# Interface mutations in a minibinder against ALG13

## The covered surface

The binder covers a largely helical surface of the UDP-N-acetylglucosamine transferase subunit ALG13 from the CS clade. The site combines helices from the middle of the target's sequence with a helix near its C terminus and the adjoining loops.

Target sequence: MPANERAVFVTVGTTKFETLVERVDSLELLRALKDKGYTKLVIQKGNGSYCPSVIVPKGQTKGTTEGVDVEYFDYSPSLAAYITSAALVISHAGSGSIFETLTAGVPLIVVPNPLLMDNHQVELGEQLAAMGHLVSAAPEQLLAAVRSFDPARLKPYVKGSAAGMAAAIDKQLGFTP

The starting design is a 73-residue minibinder that meets this surface with its strands, loops and a helix.

Starting sequence: MRPLKVIEVELSENPRKVSEKEAEKIVENVVAYYMGVPVKSVSLDKDGDYAFVYVKTETTFFVFMIPRSVVID

All structures and binding outcomes here are computed predictions, and none has been measured experimentally. Each candidate is made from the template, the best design so far, and compared with it. Mutations always refer to binder residues.

## The helix, sheet and N-terminal loop

Candidate 1 carries Glu10→Lys/Tyr34→Leu/Met65→Asp. In the template, Glu10 grazes target Asp170 and Met65 rests on target Phe99. Tyr34 lies against target Gly164, Met165 and Ala168 and hydrogen-bonds to the Gly164 backbone. The modelled interface deteriorates, and no reliable binding geometry emerges. A charge beside Phe99 or the loss of the aromatic ring could be responsible, but the effects cannot be separated.

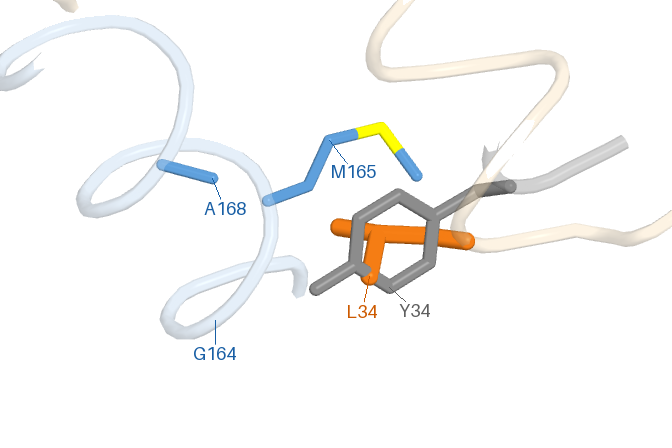
Tyr34→Leu beside target Gly164, Met165 and Ala168, with the old side chain gray, the new one orange and target residues blue. Throughout, dashed lines are the polar contacts of just the one model drawn; the discussion ignores those that don't recur across predictions.

Candidate 2 combines Leu4→Ile/Lys56→Thr. Leu4 contacts target Leu124, Gln127 and Leu128, with a backbone hydrogen bond to Gln127. Lys56 lies against target His120 and forms a salt bridge with Glu123. Computed binding goes down, and the binder's placement becomes uncertain. Threonine is probably unable to replace the ionic pairing, and isoleucine's branching may also fit poorly.

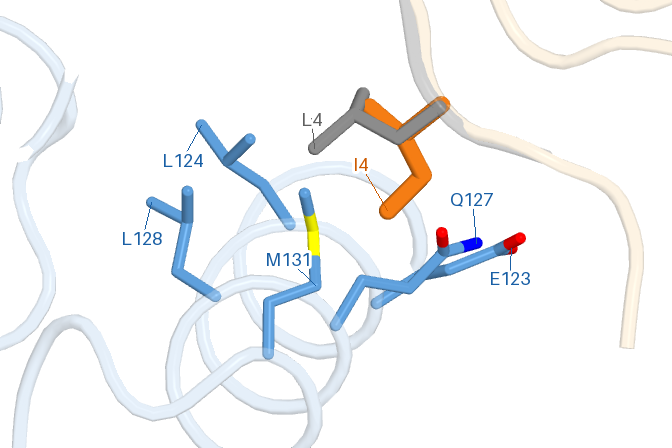
Leu4→Ile, overlaid on the template's pose, near target Leu124, Gln127 and Leu128.

Candidate 3 has only Lys56→Gly, at the same strand position facing target His120 and Glu123. The mutation is predicted to destabilize the complex, leaving no dependable pose. Both replacements of Lys56 fit a need for a long, positive side chain, although glycine may also loosen the strand.

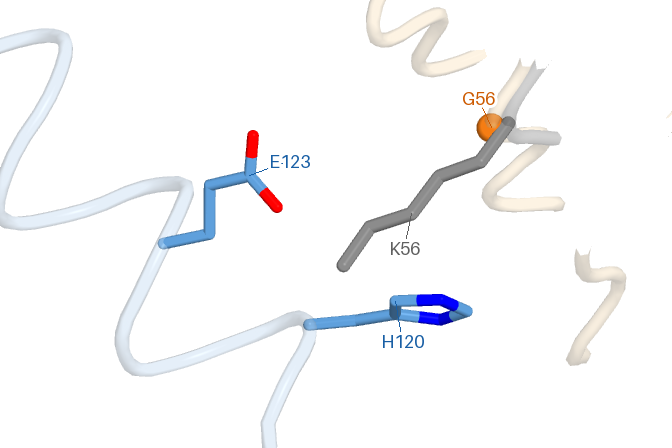
Lys56→Gly with target His120 and Glu123.

In candidate 4, Val9→His changes a first-strand residue that touches target Ile169 and Asp170. Computed binding falls, and the new contacts cannot be assigned. A larger, polar ring probably sits less comfortably than valine against the target's C-terminal helix.

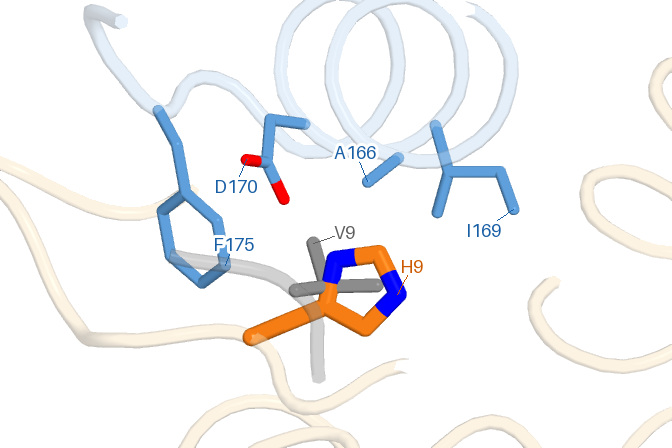
Val9→His among target Ala166, Ile169, Asp170 and Phe175.

Candidate 5 introduces Glu8→Asp/Val30→Met/Phe61→Tyr. Glu8 forms a salt bridge with target Lys159, Val30 nestles against target Met165, Ala168 and Ile169, and Phe61 covers target His120, Glu123 and Leu124. The modelled interface deteriorates, with no well-defined arrangement. Methionine may crowd the hydrophobic patch, though either accompanying mutation could contribute.

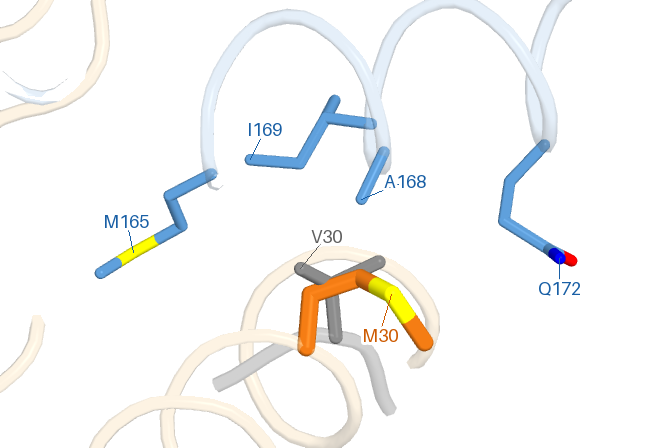
Val30→Met facing target Met165, Ala168, Ile169 and Gln172.

## The interface margins

Candidate 6 makes Glu20→Arg/Met35→Glu in the binder's helix. Glu20 has no persistent target contact, while Met35 leans on target Met165. Computed binding goes up, and this candidate becomes the template. Arg20 likewise has no lasting partner and Glu35 only brushes Met165, so the contacts do not explain the gain.

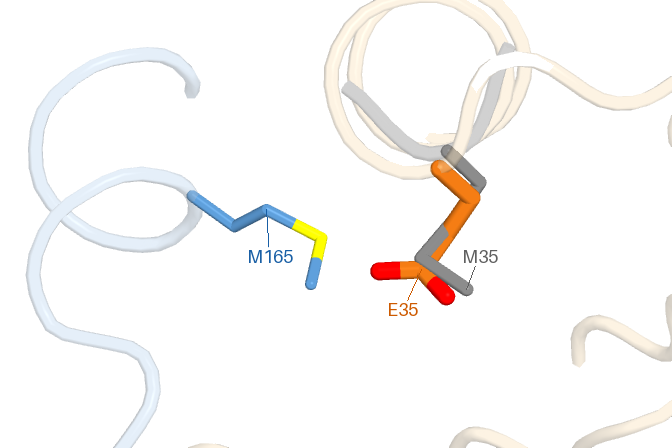
Met35→Glu next to target Met165.

Candidate 7 carries Met1→Gln/Leu4→Tyr/Ile26→Leu. Met1 touches target Gln127, Leu4 sits against target Leu124, Gln127 and Leu128, and Ile26 meets target Gln172 and Leu173. The set is predicted to destabilize the complex severely, and the binder cannot be placed reliably. Tyrosine may be too bulky at position 4, but its effect is not isolated.

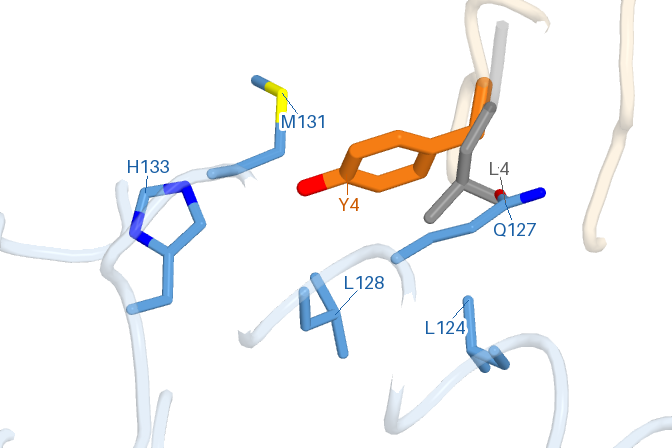
Leu4→Tyr near target Leu124, Gln127, Leu128 and Met131.

Candidate 8, Pro3→Lys, alters a loop residue in marginal contact with target Gln127. The modelled interface improves, and the mutation is carried forward. Lys3 still only skims Gln127, while binder Glu35 settles against target Met165 and binder Ile26 loses target Leu173. Removing proline's backbone restriction may let the binder adjust its fit.

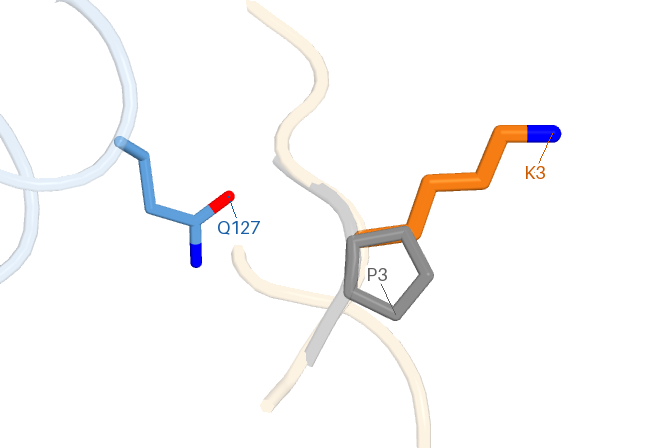
Pro3→Lys beside target Gln127.

Candidate 9 makes Val37→Thr at a loop position with no sustained target contact. The mutation is predicted to stabilize the complex and joins the template. Thr37 does not engage the target either, so the contacts offer no explanation. A polar side chain of similar shape may simply suit this loop.

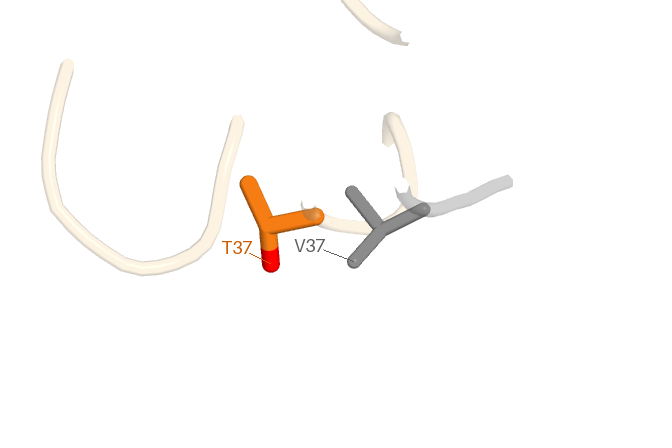
Val37→Thr, with no target residue near enough to be drawn.

## The first strand and neighbouring contacts

Candidate 10 pairs Glu8→Asp/Tyr34→Phe. In the current template, Glu8 touches target Phe99 and Lys159 and hydrogen-bonds to Tyr157, while Tyr34 retains its starting contacts around target Gly164. Computed binding goes down. Asp8 forms a salt bridge with Lys159 but leaves Phe99 and Tyr157, and Phe34 keeps the ring packing without the hydrogen bond. Binder Leu4 also loses its backbone bond to target Gln127. Together, these losses may outweigh the salt bridge.

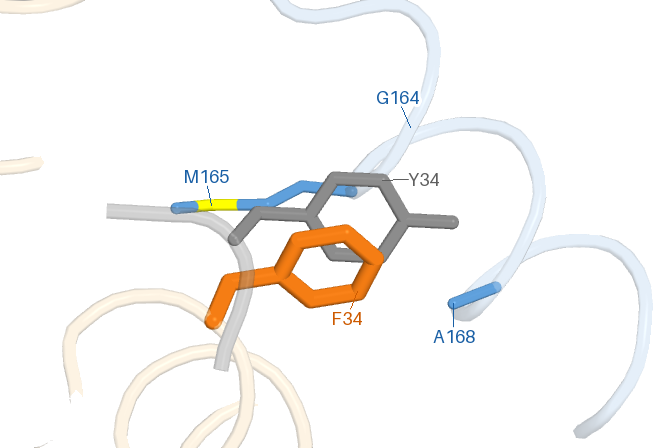
Tyr34→Phe against target Gly164, Met165 and Ala168.

Candidate 11 introduces Leu4→Ser/Arg16→Leu. Leu4 now contacts target Gln127 through packing and a backbone hydrogen bond. Arg16 bonds to the backbone of target Gln172 and lies along Leu173 and Gly174. The modelled interface deteriorates sharply. Ser4 hydrogen-bonds to Gln127, and Leu16 meets Leu173 through packing and a bond between backbones, but the links to Gln172 and Gly174 disappear, as does binder Arg2's bond to Gln127. Weaker anchoring of either loop could account for the decline.

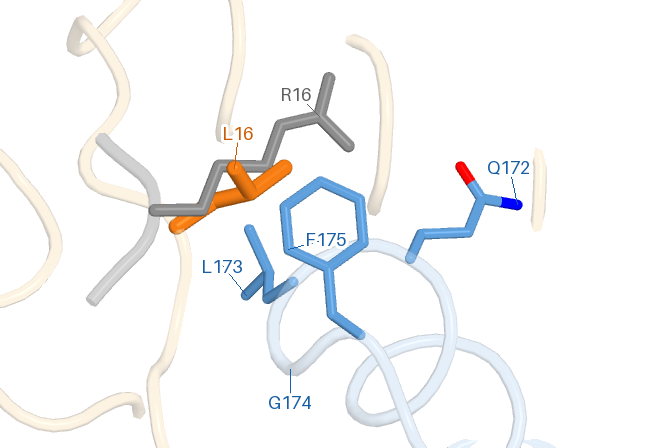
Arg16→Leu alongside target Gln172, Leu173, Gly174 and Phe175.

Candidate 12 combines Glu8→Asp/Tyr34→Phe/Glu35→Met. Glu8 faces target Phe99, Tyr157 and Lys159, Tyr34 covers target Gly164, Met165 and Ala168, and Glu35 rests on Met165. Computed binding rises, and all three mutations enter the template. Asp8 keeps the glutamate's contacts and adds a salt bridge to Lys159. Phe34 and Met35 both lie against Met165, and binder Ile7 and Phe61 gain target Gly160 and Gln127, respectively, although binder Asp45 approaches the like-charged target Asp118.

Only Met35 distinguishes this candidate from candidate 10, so it makes the difference in this background, plausibly as a better hydrophobic partner for Met165. This suggests, without establishing it, that Arg20 drove the gain in candidate 6.

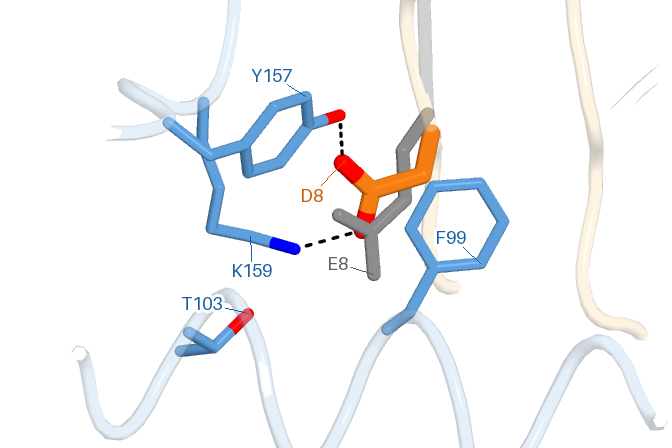
Glu8→Asp among target Phe99, Thr103, Tyr157 and Lys159.

Candidate 13, Asp8→Tyr, replaces the residue that engages target Phe99, Tyr157 and Lys159. It is predicted to destabilize the complex. Tyr8 still touches Phe99 and Lys159 and makes a backbone hydrogen bond to Tyr157, but the salt bridge is gone. Binder Phe61 and Ile66 also lose target Gln127 and Leu173, respectively. An acidic side chain appears better matched to this site.

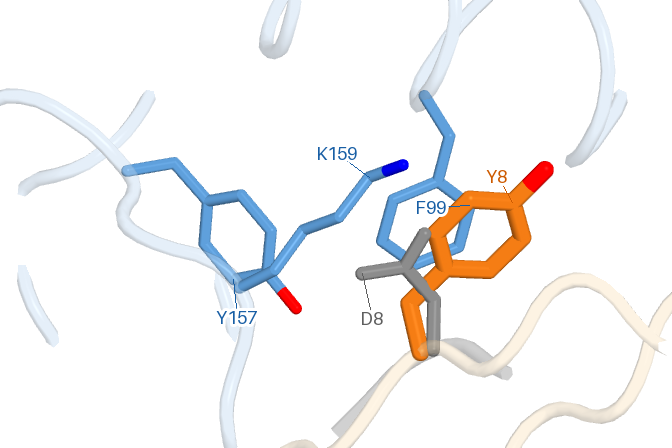
Asp8→Tyr with target Phe99, Tyr157 and Lys159.

Candidate 14 carries Val6→Ile/Ile66→Val. Val6 sits among target Phe99, Leu124 and Leu128, and Ile66 contacts target Leu173. Computed binding drops steeply. Ile6 keeps Phe99 but exchanges the leucines for Tyr157, and Val66 scarcely reaches Leu173. Binder Leu4 takes over Leu124 and Leu128 while losing its backbone bond to target Gln127, and binder Met1 and Lys3 lose contacts. The larger residue at position 6 may displace the N-terminal loop, though the shorter Val66 could also matter.

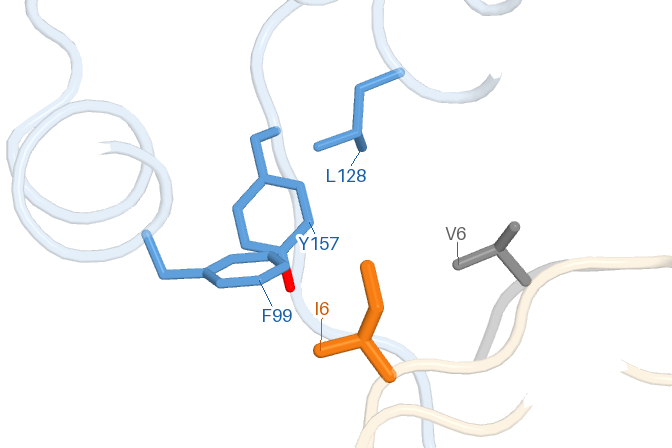
Val6→Ile near target Phe99, Leu128 and Tyr157, with the template overlaid on the new pose.

Candidate 15 makes Arg2→Lys/Lys3→Leu/Val6→Ile. Arg2 has a backbone hydrogen bond to target Gln127, Lys3 now lies on target Ala130 and Met131, and Val6 occupies the patch at target Phe99. The modelled interface deteriorates greatly. Lys2 has no stable contact, Leu3 merely grazes Gln127, and binder Met1 loses its packing. Ile6 and Leu4 rearrange much as in candidate 14. The recurrence implicates Ile6, although neither candidate tests it alone.

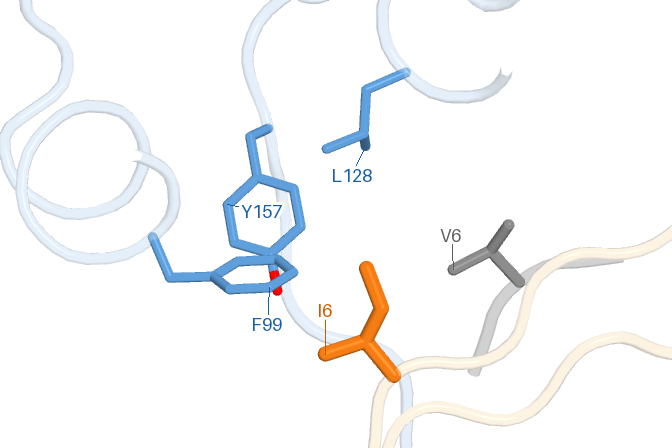
Val6→Ile beside target Phe99, Leu128 and Tyr157, with the earlier binder superposed on this candidate's pose.

## The whole interface

Candidate 12 is the best design overall, with computed binding far above that of the start. Its net mutations are Pro3→Lys/Glu8→Asp/Glu20→Arg/Tyr34→Phe/Val37→Thr, position 35 having returned to methionine.

Final sequence: MRKLKVIDVELSENPRKVSRKEAEKIVENVVAYFMGTPVKSVSLDKDGDYAFVYVKTETTFFVFMIPRSVVID

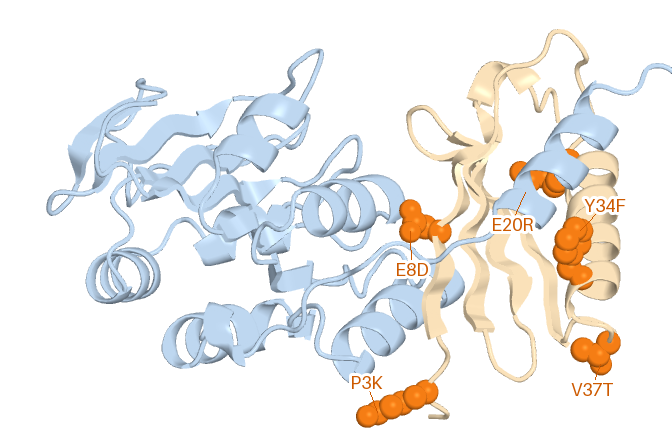
The final complex, with the target pale blue, the binder pale orange and side chains that differ from the start as orange spheres.

The predictions favor hydrophobic cover for the target's C-terminal helix: binder Val30, Phe34 and Met35 around target Met165, and binder Ile26 and Ile66 against target Leu173. They also favor a compact valine at binder position 6, between target Phe99, Leu124 and Leu128. Around these patches, the preferred polar contacts are an acidic residue at position 8 for target Tyr157 and Lys159, lysine at 56 for target Glu123, and arginine at 16 for the backbone near target Gln172. The N-terminal loop does best with Lys3 and Leu4, its backbone bonded to target Gln127.

Single mutations argue against tyrosine at 8, histidine at 9 and glycine at 56. Combined mutations argue, less directly, against enlarging positions 6 or 30, replacing Leu4, shortening Ile66 or placing an acid at 65. Positions outside the contact surface, such as 37, can also raise predicted binding.